The target is a GIY-YIG domain-containing protein from Sediminibacterium sp. KACHI17.

Target sequence: MAYYVYIIQSLSDNSFYKGFTESPLQRLAQHNNKESNFTSKKTPWKLVYVEELVSEKEALIREKNLKKAMVERIESLIMHPKNIINHFQ

Starting nanobody, numbered sequentially along the chain: QVQLQESGGGLVQAGGSLRLSCAASGSISDAQGMGWYRQAPGKLRELVAAITRSGYTIYADSVKGRFTISRDNAKNTVYLQMNSLKAEDTAVYYCNAVGFGGILLQRYWGQGTQVTVSS

The predicted pose of the binder on its target:
Amino acid sequence: MAYYVYIIQSLSDNSFYKGFTESPLQRLAQHNNKESNFTSKKTPWKLVYVEELVSEKEALIREKNLKKAMVERIESLIMHPKNIINHFQ
Amino acid sequence: QVQLQESGGGLVQAGGSLRLSCAASGSISDAQGMGWYRQAPGKLRELVAAITRSGYTIYADSVKGRFTISRDNAKNTVYLQMNSLKAEDTAVYYCNAVGFGGILLQRYWGQGTQVTVSS
């Protein structure tokens, strides 16, 4: 059982959305199929960041911190080695 | 097709300085930034420094205060100024660039340049 925080970027307006999931690719597909209230208006989305956490509690804490992140921090995360997005591409 | 060409490596005494350069040829789709990694024998490749598309800089803790990354956008070139070099900085240094080809994150690597710090 793995927990992930993720960041997606809207291809329509470049805005970011942050969440957590057990399945980053399935969750991205749900966003792009308009299965989520906020993100359905800004489809399509691309996955830009994935990080693995050891527990759901840690993923919720990390997600909360990511939702406060400024764009410069998000840019750093996308490039950072802890971004394991290539495992899901 | 993107190619990254490193230069500036070499042999230097501990406490000395080197400046690495990396010139990118071609264009990187949806560029996110450029940076430097290093790999010492028997170790994993590790991030040293990076500069993002907006100019935000990232440094490994082991090089903070000693290394400075900078960028010349007109030349599509990034630089790594390495001061106060230590033996543990000995490694092959790889230039790295990051972009998106559509929805896929792509990482581009140079061939590497050897940095050797003698005691």
């Amino acid at each position: 059982m793995a927990y992930y925080v993720y960041i997606i970027q809207s291809l329509s307006d470049n805005s970011f959305y942050k969440g957590f999931t057990e399945s980053p690719l399935q969750r991205l597909a749900q966003h792009n199929n308009k299965e989520s209230n906020f993100t359905s208006k800004k489809t399509p989305w691309k996955l830009v960041y994935v990080e693995e956490l050891v527990s759901e509690k840690e993923a919720l804490i990390r997600e909360k911190n990511l939702k406060k992140a400024m764009v410069e921090r998000i840019e750093s995360l996308i490039m950072h080695p802890k971004n394991i997005i290539n495992h899901f591409q | 097709q993107v190619q990254l060409q490193e230069s500036g490596g070499g042999l230097v005494q501990a406490g000395g300085s080197l400046r690495l350069s990396c010139a990118a040829s071609g264009s990187i789709s949806d560029a996110q930034g450029m940076g430097w990694y290093r790999q010492a024998p028997g170790k994993l490749r590790e991030l040293v420094a990076a500069i993002t598309r907006s100019g935000y800089t990232i440094y490994a803790d082991s090089v903070k205060g000693r290394f400075t990354i900078s960028r010349d956008n007109a030349k599509n070139t990034v630089y790594l100024q390495m001061n106060s070099l230590k033996a543990e900085d000995t490694a092959v240094y790889y230039c790295n660039a990051v972009g998106f080809g559509g929805i896929l994150l792509q990482r581009y690597w140079g061939q590497g340049t050897q940095v050797t710090v003698s005691s």

Every structure and binding outcome here is a computational estimate, and none has been measured.

In the binder, Ser54 of CDR2 hydrogen-bonds to target Glu75 through both side chain and backbone, while Ile103 of CDR3 lies against target Lys46 and makes a backbone hydrogen bond to target Gln89. What do S54I and I103P do together? Computed binding falls far below that of the starting design, which remains the current lead. No reliable pose emerges. Isoleucine lacks serine's hydroxyl and proline constrains the backbone, so either could be responsible.

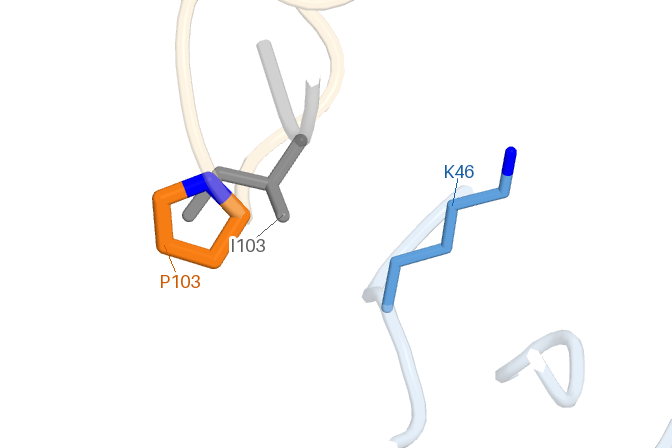
I103P is shown beside target Lys46, with the old side chain in gray, the new one in orange and the target in blue. These views use one predicted model apiece and draw its polar contacts as dashes; the discussion ignores those that don't recur across predictions.

What if S54R replaces the same serine, while I58T changes a CDR2 residue resting on target Ser76? The variant underperforms badly in silico. Arg54 lies against target Glu75 without hydrogen-bonding to it, Thr58 only grazes Ser76, and binder Thr52 also loses its bond to Glu75. An opposite charge is apparently no substitute for well-placed hydrogen bonds.

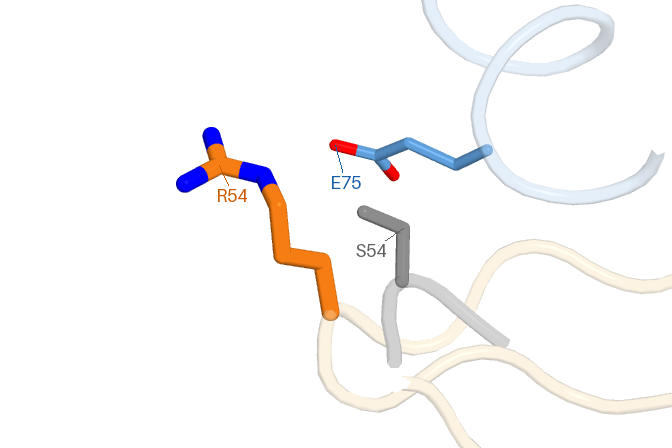
S54R is shown with target Glu75.

Binder Gly33 in CDR1 brushes target Met79, and Arg53 in CDR2 leans on target Glu75. How does G33P with R53Y fare? Computed binding drops steeply, and the model finds no convincing pose. Proline may distort CDR1, or tyrosine may suit the acidic neighbor less well than arginine, but the two effects cannot be separated.

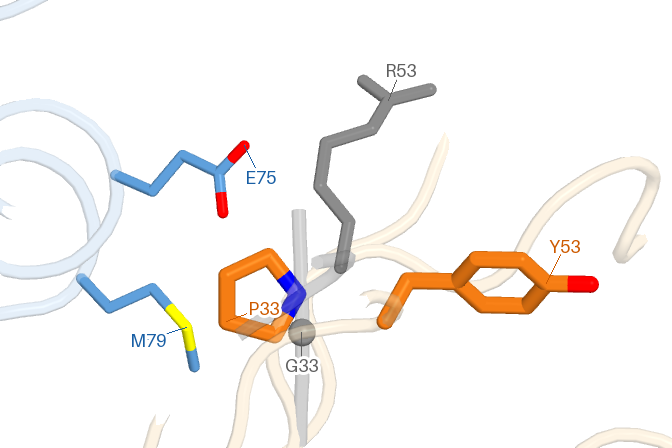
G33P and R53Y are laid onto the earlier design's pose, near target Glu75 and Met79.

In CDR3, Ile103 touches target Lys46 and Gln89, and Leu104 also rests on Gln89. What happens when they trade identities through I103L and L104I? The variant outperforms the starting design in silico and becomes the current lead. Leu103 forms a backbone-to-backbone hydrogen bond with target Leu47, and Ile104 packs against target Leu25 and Ile85. Binder Tyr37 and Ala50 gain contacts with target Met79, although backbone bonds to Gln89 are lost. The pair seems to seat CDR3 better along the target's strand and nearby hydrophobic side chains.

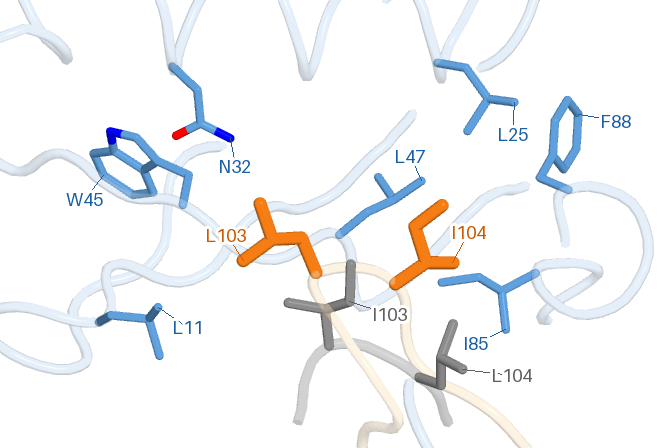
I103L and L104I are shown among target residues including Leu25, Leu47 and Ile85.

Binder Thr52 in CDR2 packs against and hydrogen-bonds to target Glu75, whereas Gln106 in CDR3 hardly reaches target Asn86. Where do T52G and Q106M take the design? Computed binding goes down sharply. Met106 finds target Gln89, but Gly52 makes almost no contact with Glu75, and binder Tyr56 stops touching that glutamate. Losing the threonine hydroxyl probably costs more than the new contacts return.

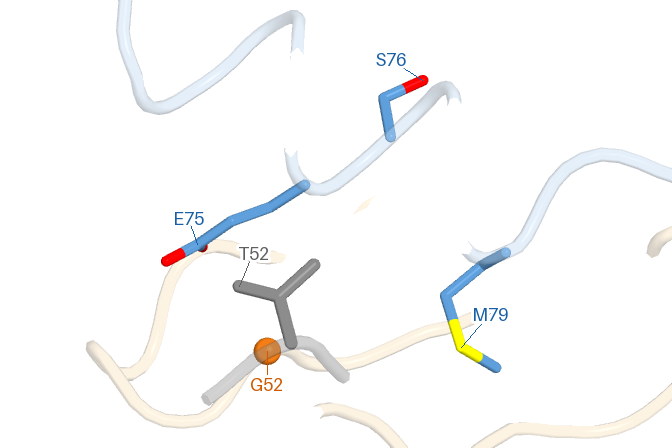
T52G is shown with target Glu75, Ser76 and Met79.

What follows from S54H, at the serine bonded to target Glu75, combined with V98A, at a CDR3 valine lying on target Met79? Computed binding is essentially unchanged, and neither swap is kept. His54 preserves both hydrogen bonds to Glu75 and adds packing, while Ala98 still reaches Met79. A larger residue seems acceptable at position 54 when those bonds survive.

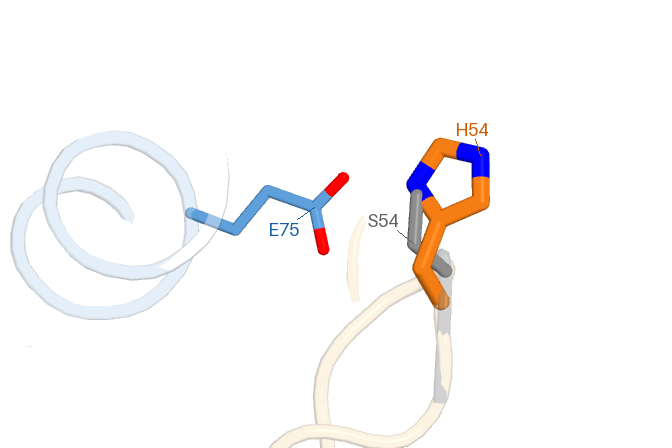
S54H is shown with target Glu75.

Binder Arg53 now only skims target Glu75, and Val98 still sits on target Met79. How does R53K with V98A compare? Computed binding goes up, making this the current lead. Lys53 and Ala98 touch much what their predecessors did, but binder Gln106 gains a hydrogen bond to target Gln89 and Arg107 now packs on Met79. The smaller alanine may let CDR3 settle, although it brought no gain alongside S54H, so neither swap can take the credit alone.

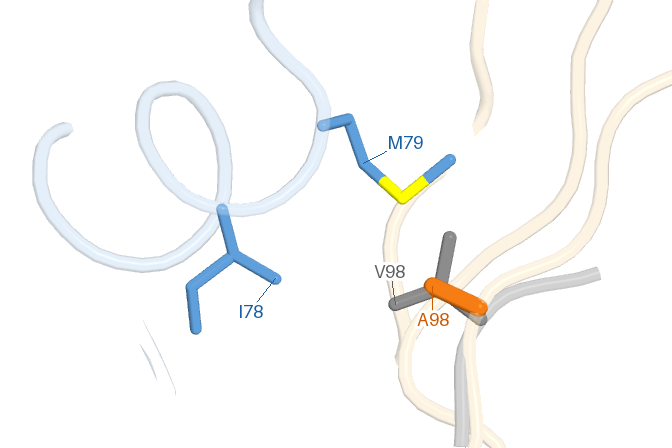
V98A is shown with target Ile78 and Met79.

Binder Gln32 in CDR1 lightly touches target Gln9, Lys46, Ile78 and Met79. Arg107 in CDR3 hydrogen-bonds to the backbone of target Ile78 and Met79, packs on Met79 and Asn86, and bonds to Asn86 through its own backbone. What is the effect of Q32T and R107K? The variant underperforms by a wide margin in silico. Thr32 grazes only Ile78, while Lys107 still bonds to the target backbone, at Met79 and His80. Binder Tyr56 and Ala98 lose some packing. Arginine's broad guanidinium group may fit better, but the contacts do not fully explain so large a drop.

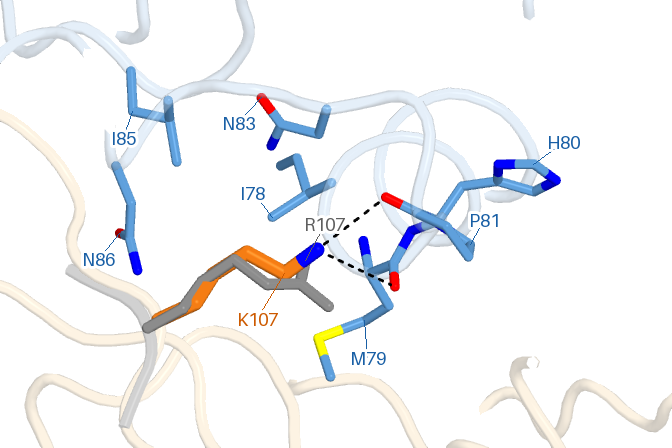
R107K is shown with target residues including Ile78, Met79, His80 and Asn86.

Binder Thr52 bonds to target Glu75, and Ile104 nestles against target Leu25, Leu47 and Ile85. What comes of T52K and I104W? Computed binding falls heavily. The nanobody shifts, with Lys52 bonding to target Glu72 and Ser76, and Trp104 moving over to target Phe16, Glu75, Ile78 and Met79. Binder Asp30 loses its salt bridge to target Lys46, and framework Tyr37 lets go of target Met79 and Pro81. The larger side chains probably cannot fit the earlier arrangement.

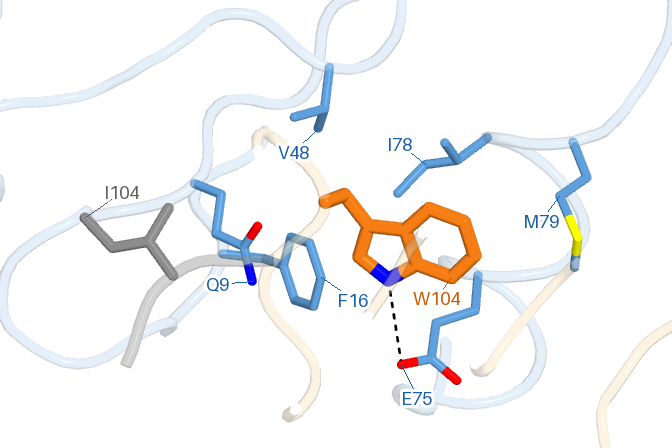
I104W is shown with the old binder laid onto the new pose, near target Phe16, Glu75, Ile78 and Met79.

Binder Ser54 bonds to target Glu75, while Leu103 packs on target Lys46 and pairs with the backbone of target Leu47. How do S54T and L103P turn out? In silico, the variant underperforms severely. Pro103 keeps the backbone bond but loses the Lys46 packing, and the Asp30 salt bridge disappears. Thr54 scarcely contacts Glu75, suggesting that a hydroxyl helps only when it is suitably positioned.

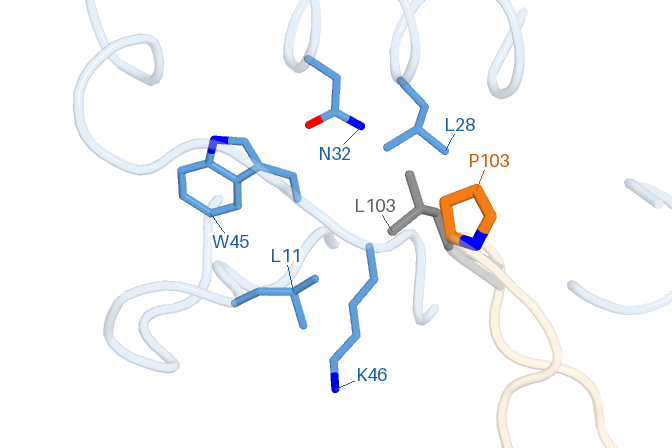
L103P is shown with target residues including Trp45 and Lys46.

What about Q32E, at the glutamine skimming target Lys46 and its surroundings, with L103Q, at the leucine touching target Lys46 and Leu47? Computed binding goes down a long way. Glu32 forms no salt bridge and only brushes target Ile78. Gln103 keeps the Leu47 backbone bond without packing on Lys46, and binder Arg107 loses its bond to Ile78. Added polarity may be poorly repaid at these sites.

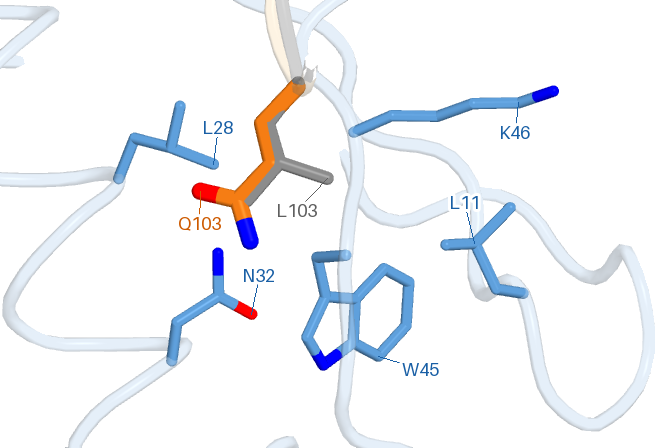
L103Q is shown with target residues including Leu28, Trp45 and Lys46.

Binder Gly35 in CDR1 is in faint contact with target Met79, and Tyr56 in CDR2 lies across target Glu72 and Glu75. What do G35N and Y56W bring? The result is a large fall in computed binding. Asn35 packs on Met79, but Trp56 retains only Glu72. Binder Ser54 loses its backbone bond to Glu75, and framework Leu47 leaves target Pro81. Extra bulk may push the surfaces out of alignment.

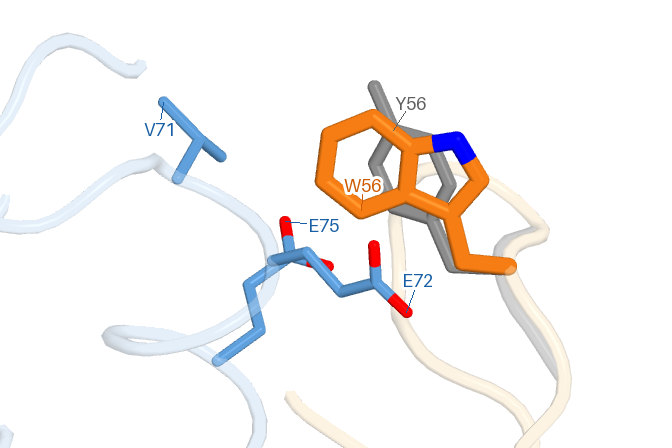
Y56W is shown with the old binder laid onto the new pose, beside target Val71, Glu72 and Glu75.

Suppose Y56K replaces that tyrosine by the target's two glutamates, and I104W replaces the isoleucine against target Leu25, Leu47 and Ile85. What then? The variant greatly underperforms in silico and has no dependable pose. Both variants carrying Trp104 have fared poorly, which hints that it is too big, though each included another swap.

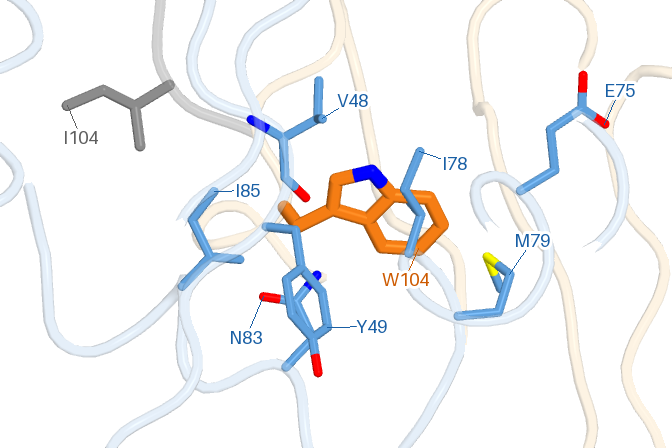
I104W is laid onto the earlier design's pose, near target residues including Val48, Ile78 and Ile85.

Binder Ala31 in CDR1 has no consistent target contact, and Gln106 hydrogen-bonds to target Gln89. What do A31I and Q106R do? The variant outperforms the current lead in silico and takes its place. Ile31 still has no regular partner, while Arg106 bonds to the backbone of target Phe88. Binder Arg107 gains a bond to target Asn83 and packing on Ile85, though a few contacts fade elsewhere. Arginine's reach toward the target's C-terminal backbone is a plausible cause, but an indirect effect of Ile31 cannot be excluded.

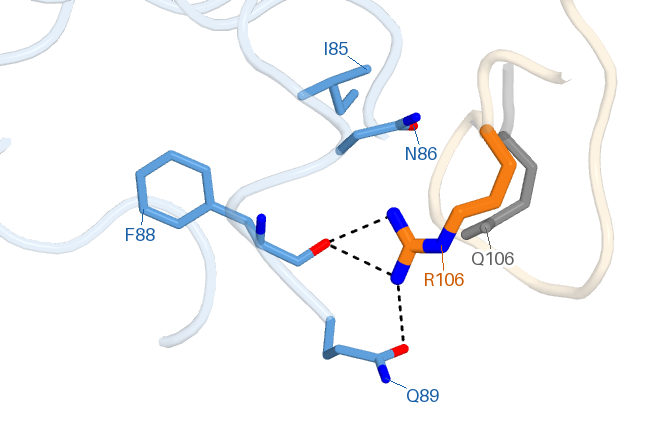
Q106R is shown with target Ile85, Asn86, Phe88 and Gln89.

In CDR3, Leu105 pairs with the backbone of target Leu47 and packs on target Val48 and Ile85. Arg107 bonds to the backbone of target Met79, His80 and Asn83, and also contacts Ile85 and Asn86. How does L105V with R107T fare? Computed binding plunges. Val105 no longer reaches Ile85, and Thr107 bonds only to Asn86. Both side chains appear too short to span the surface their predecessors covered.

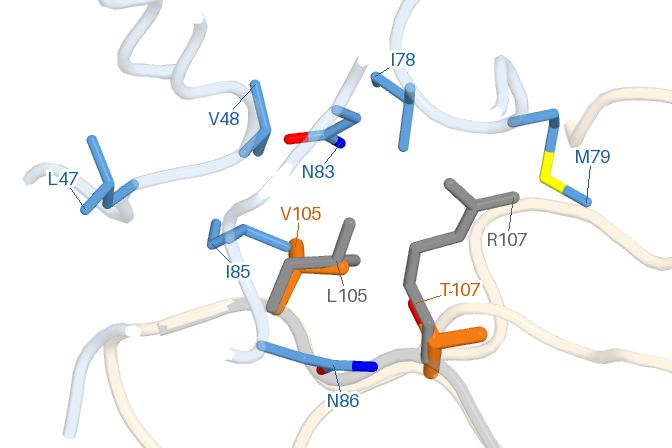
L105V and R107T are shown with target residues including Val48, Met79, Ile85 and Asn86.

What happens with L103F, at the leucine paired with target Leu47, and R107P, at the arginine bonded to target Met79, His80 and Asn83? The variant underperforms markedly in silico. Phe103 keeps the backbone pairing and adds packing on target Pro44, but Pro107 merely rests on target Asn86. Binder Tyr37 also loses its bond to Met79. Proline cannot donate hydrogen bonds, making the loss of the arginine network the likelier cause.

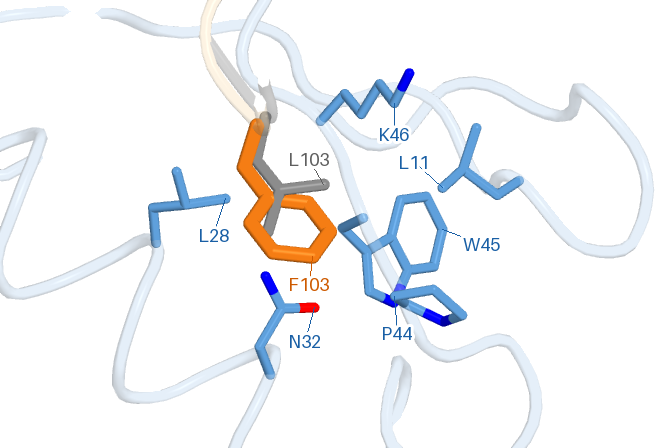
L103F is shown with target residues including Pro44, Trp45 and Lys46.

Binder Thr52 bonds to target Glu75, and Ala98 now just grazes target Ile78 and Met79. What is the result of T52I and A98G? Computed binding goes down, though not drastically. Gly98 keeps the same faint contacts. Ile52 packs on target Glu75 and Ser76 without a hydrogen bond, and binder Ser54 loses its backbone bond to Glu75. Added packing may partly offset the missing hydroxyl.

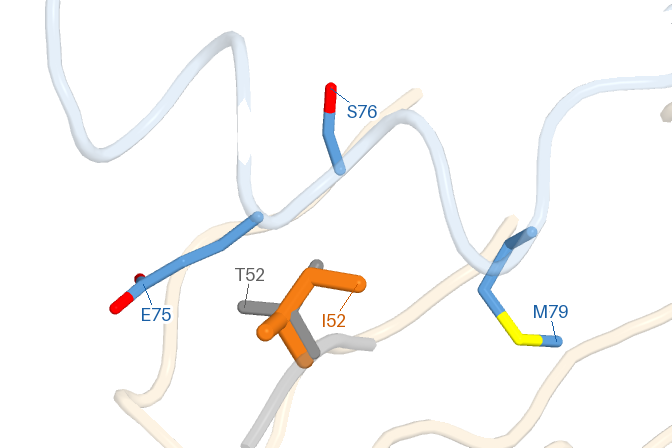
T52I is shown with target Glu75, Ser76 and Met79.

Binder Asp30 in CDR1 is by now only lightly in touch with target Lys46, while Leu105 lies along target Leu47, Val48 and Ile85. What do D30K and L105R yield? Computed binding drops sharply, with no trustworthy pose. One swap puts a positive charge near a lysine and the other puts one against a hydrophobic patch, so either could be unfavorable.

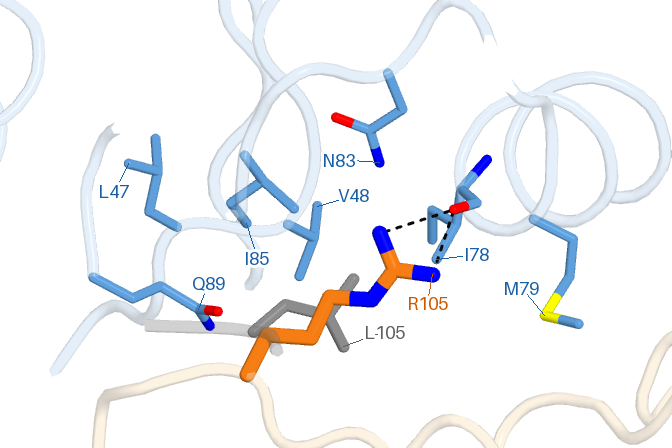
L105R is shown with target residues including Leu47, Val48 and Ile85.

Binder Ile58 rests on target Ser76, and Phe100 in CDR3 covers target Lys46 and Val48. How does I58N with F100S compare? Computed binding holds about level, and the current lead stays. Asn58 hydrogen-bonds to Ser76, and the backbone of Ser100 bonds to Lys46. New polar contacts seem to compensate for the lost packing.

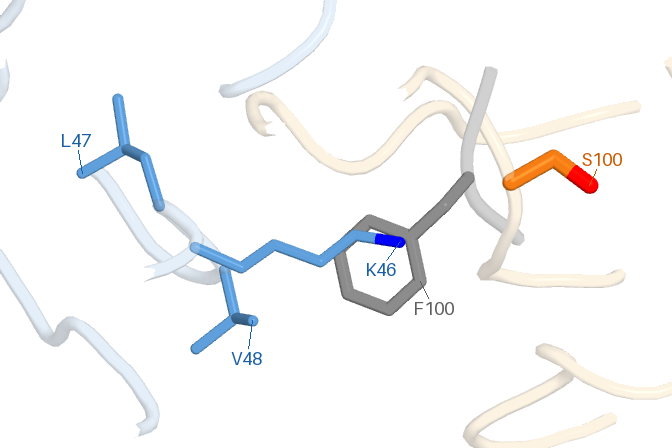
F100S is shown with target Lys46, Leu47 and Val48.

The best design overall carries A31I, R53K, V98A, I103L, L104I and Q106R. It far outperforms the starting nanobody in silico, and its interface is predicted with confidence.

Its sequence is: QVQLQESGGGLVQAGGSLRLSCAASGSISDIQGMGWYRQAPGKLRELVAAITKSGYTIYADSVKGRFTISRDNAKNTVYLQMNSLKAEDTAVYYCNAAGFGGLILRRYWGQGTQVTVSS

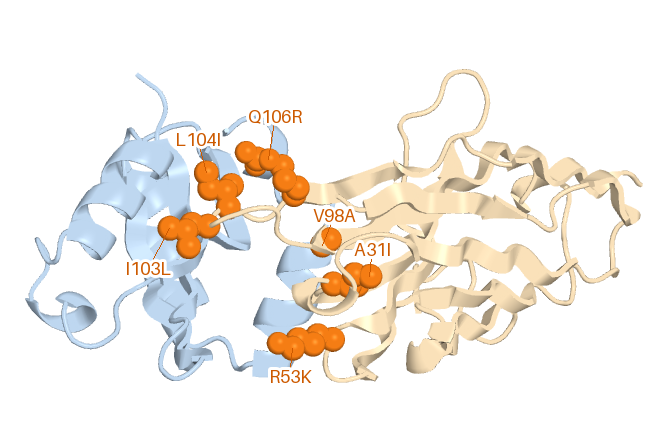
The whole final complex is shown with the target in pale blue, the binder in pale orange and the side chains that differ from the start as orange spheres.

The predictions favor a CDR3 that pairs with the backbone of target Leu47 through binder positions 103 and 105. Medium-sized aliphatic side chains suit this stretch: leucine at 103, isoleucine at 104 against target Leu25 and Ile85, and leucine at 105 against target Val48 and Ile85. Arginines at 106 and 107 supply long-reaching hydrogen bonds to the target backbone, at Phe88 and at Met79, His80 and Asn83 respectively.

In CDR2, they favor hydrogen-bond donors aimed at target Glu75, namely threonine at 52 and serine or possibly histidine at 54, with Tyr56 lying on target Glu72. Binder Tyr37, Leu47 and Ala50 complete the interface around target Met79 and Pro81. Positions 58 and 100 can accept polar residues together when hydrogen bonds replace packing.

Since swaps always came in pairs, the warnings for single positions are inferences. The predictions argue against losing the Glu75 bonds, replacing Arg107, putting tryptophan at 104, shortening or charging position 105, and placing proline at the loop positions tried.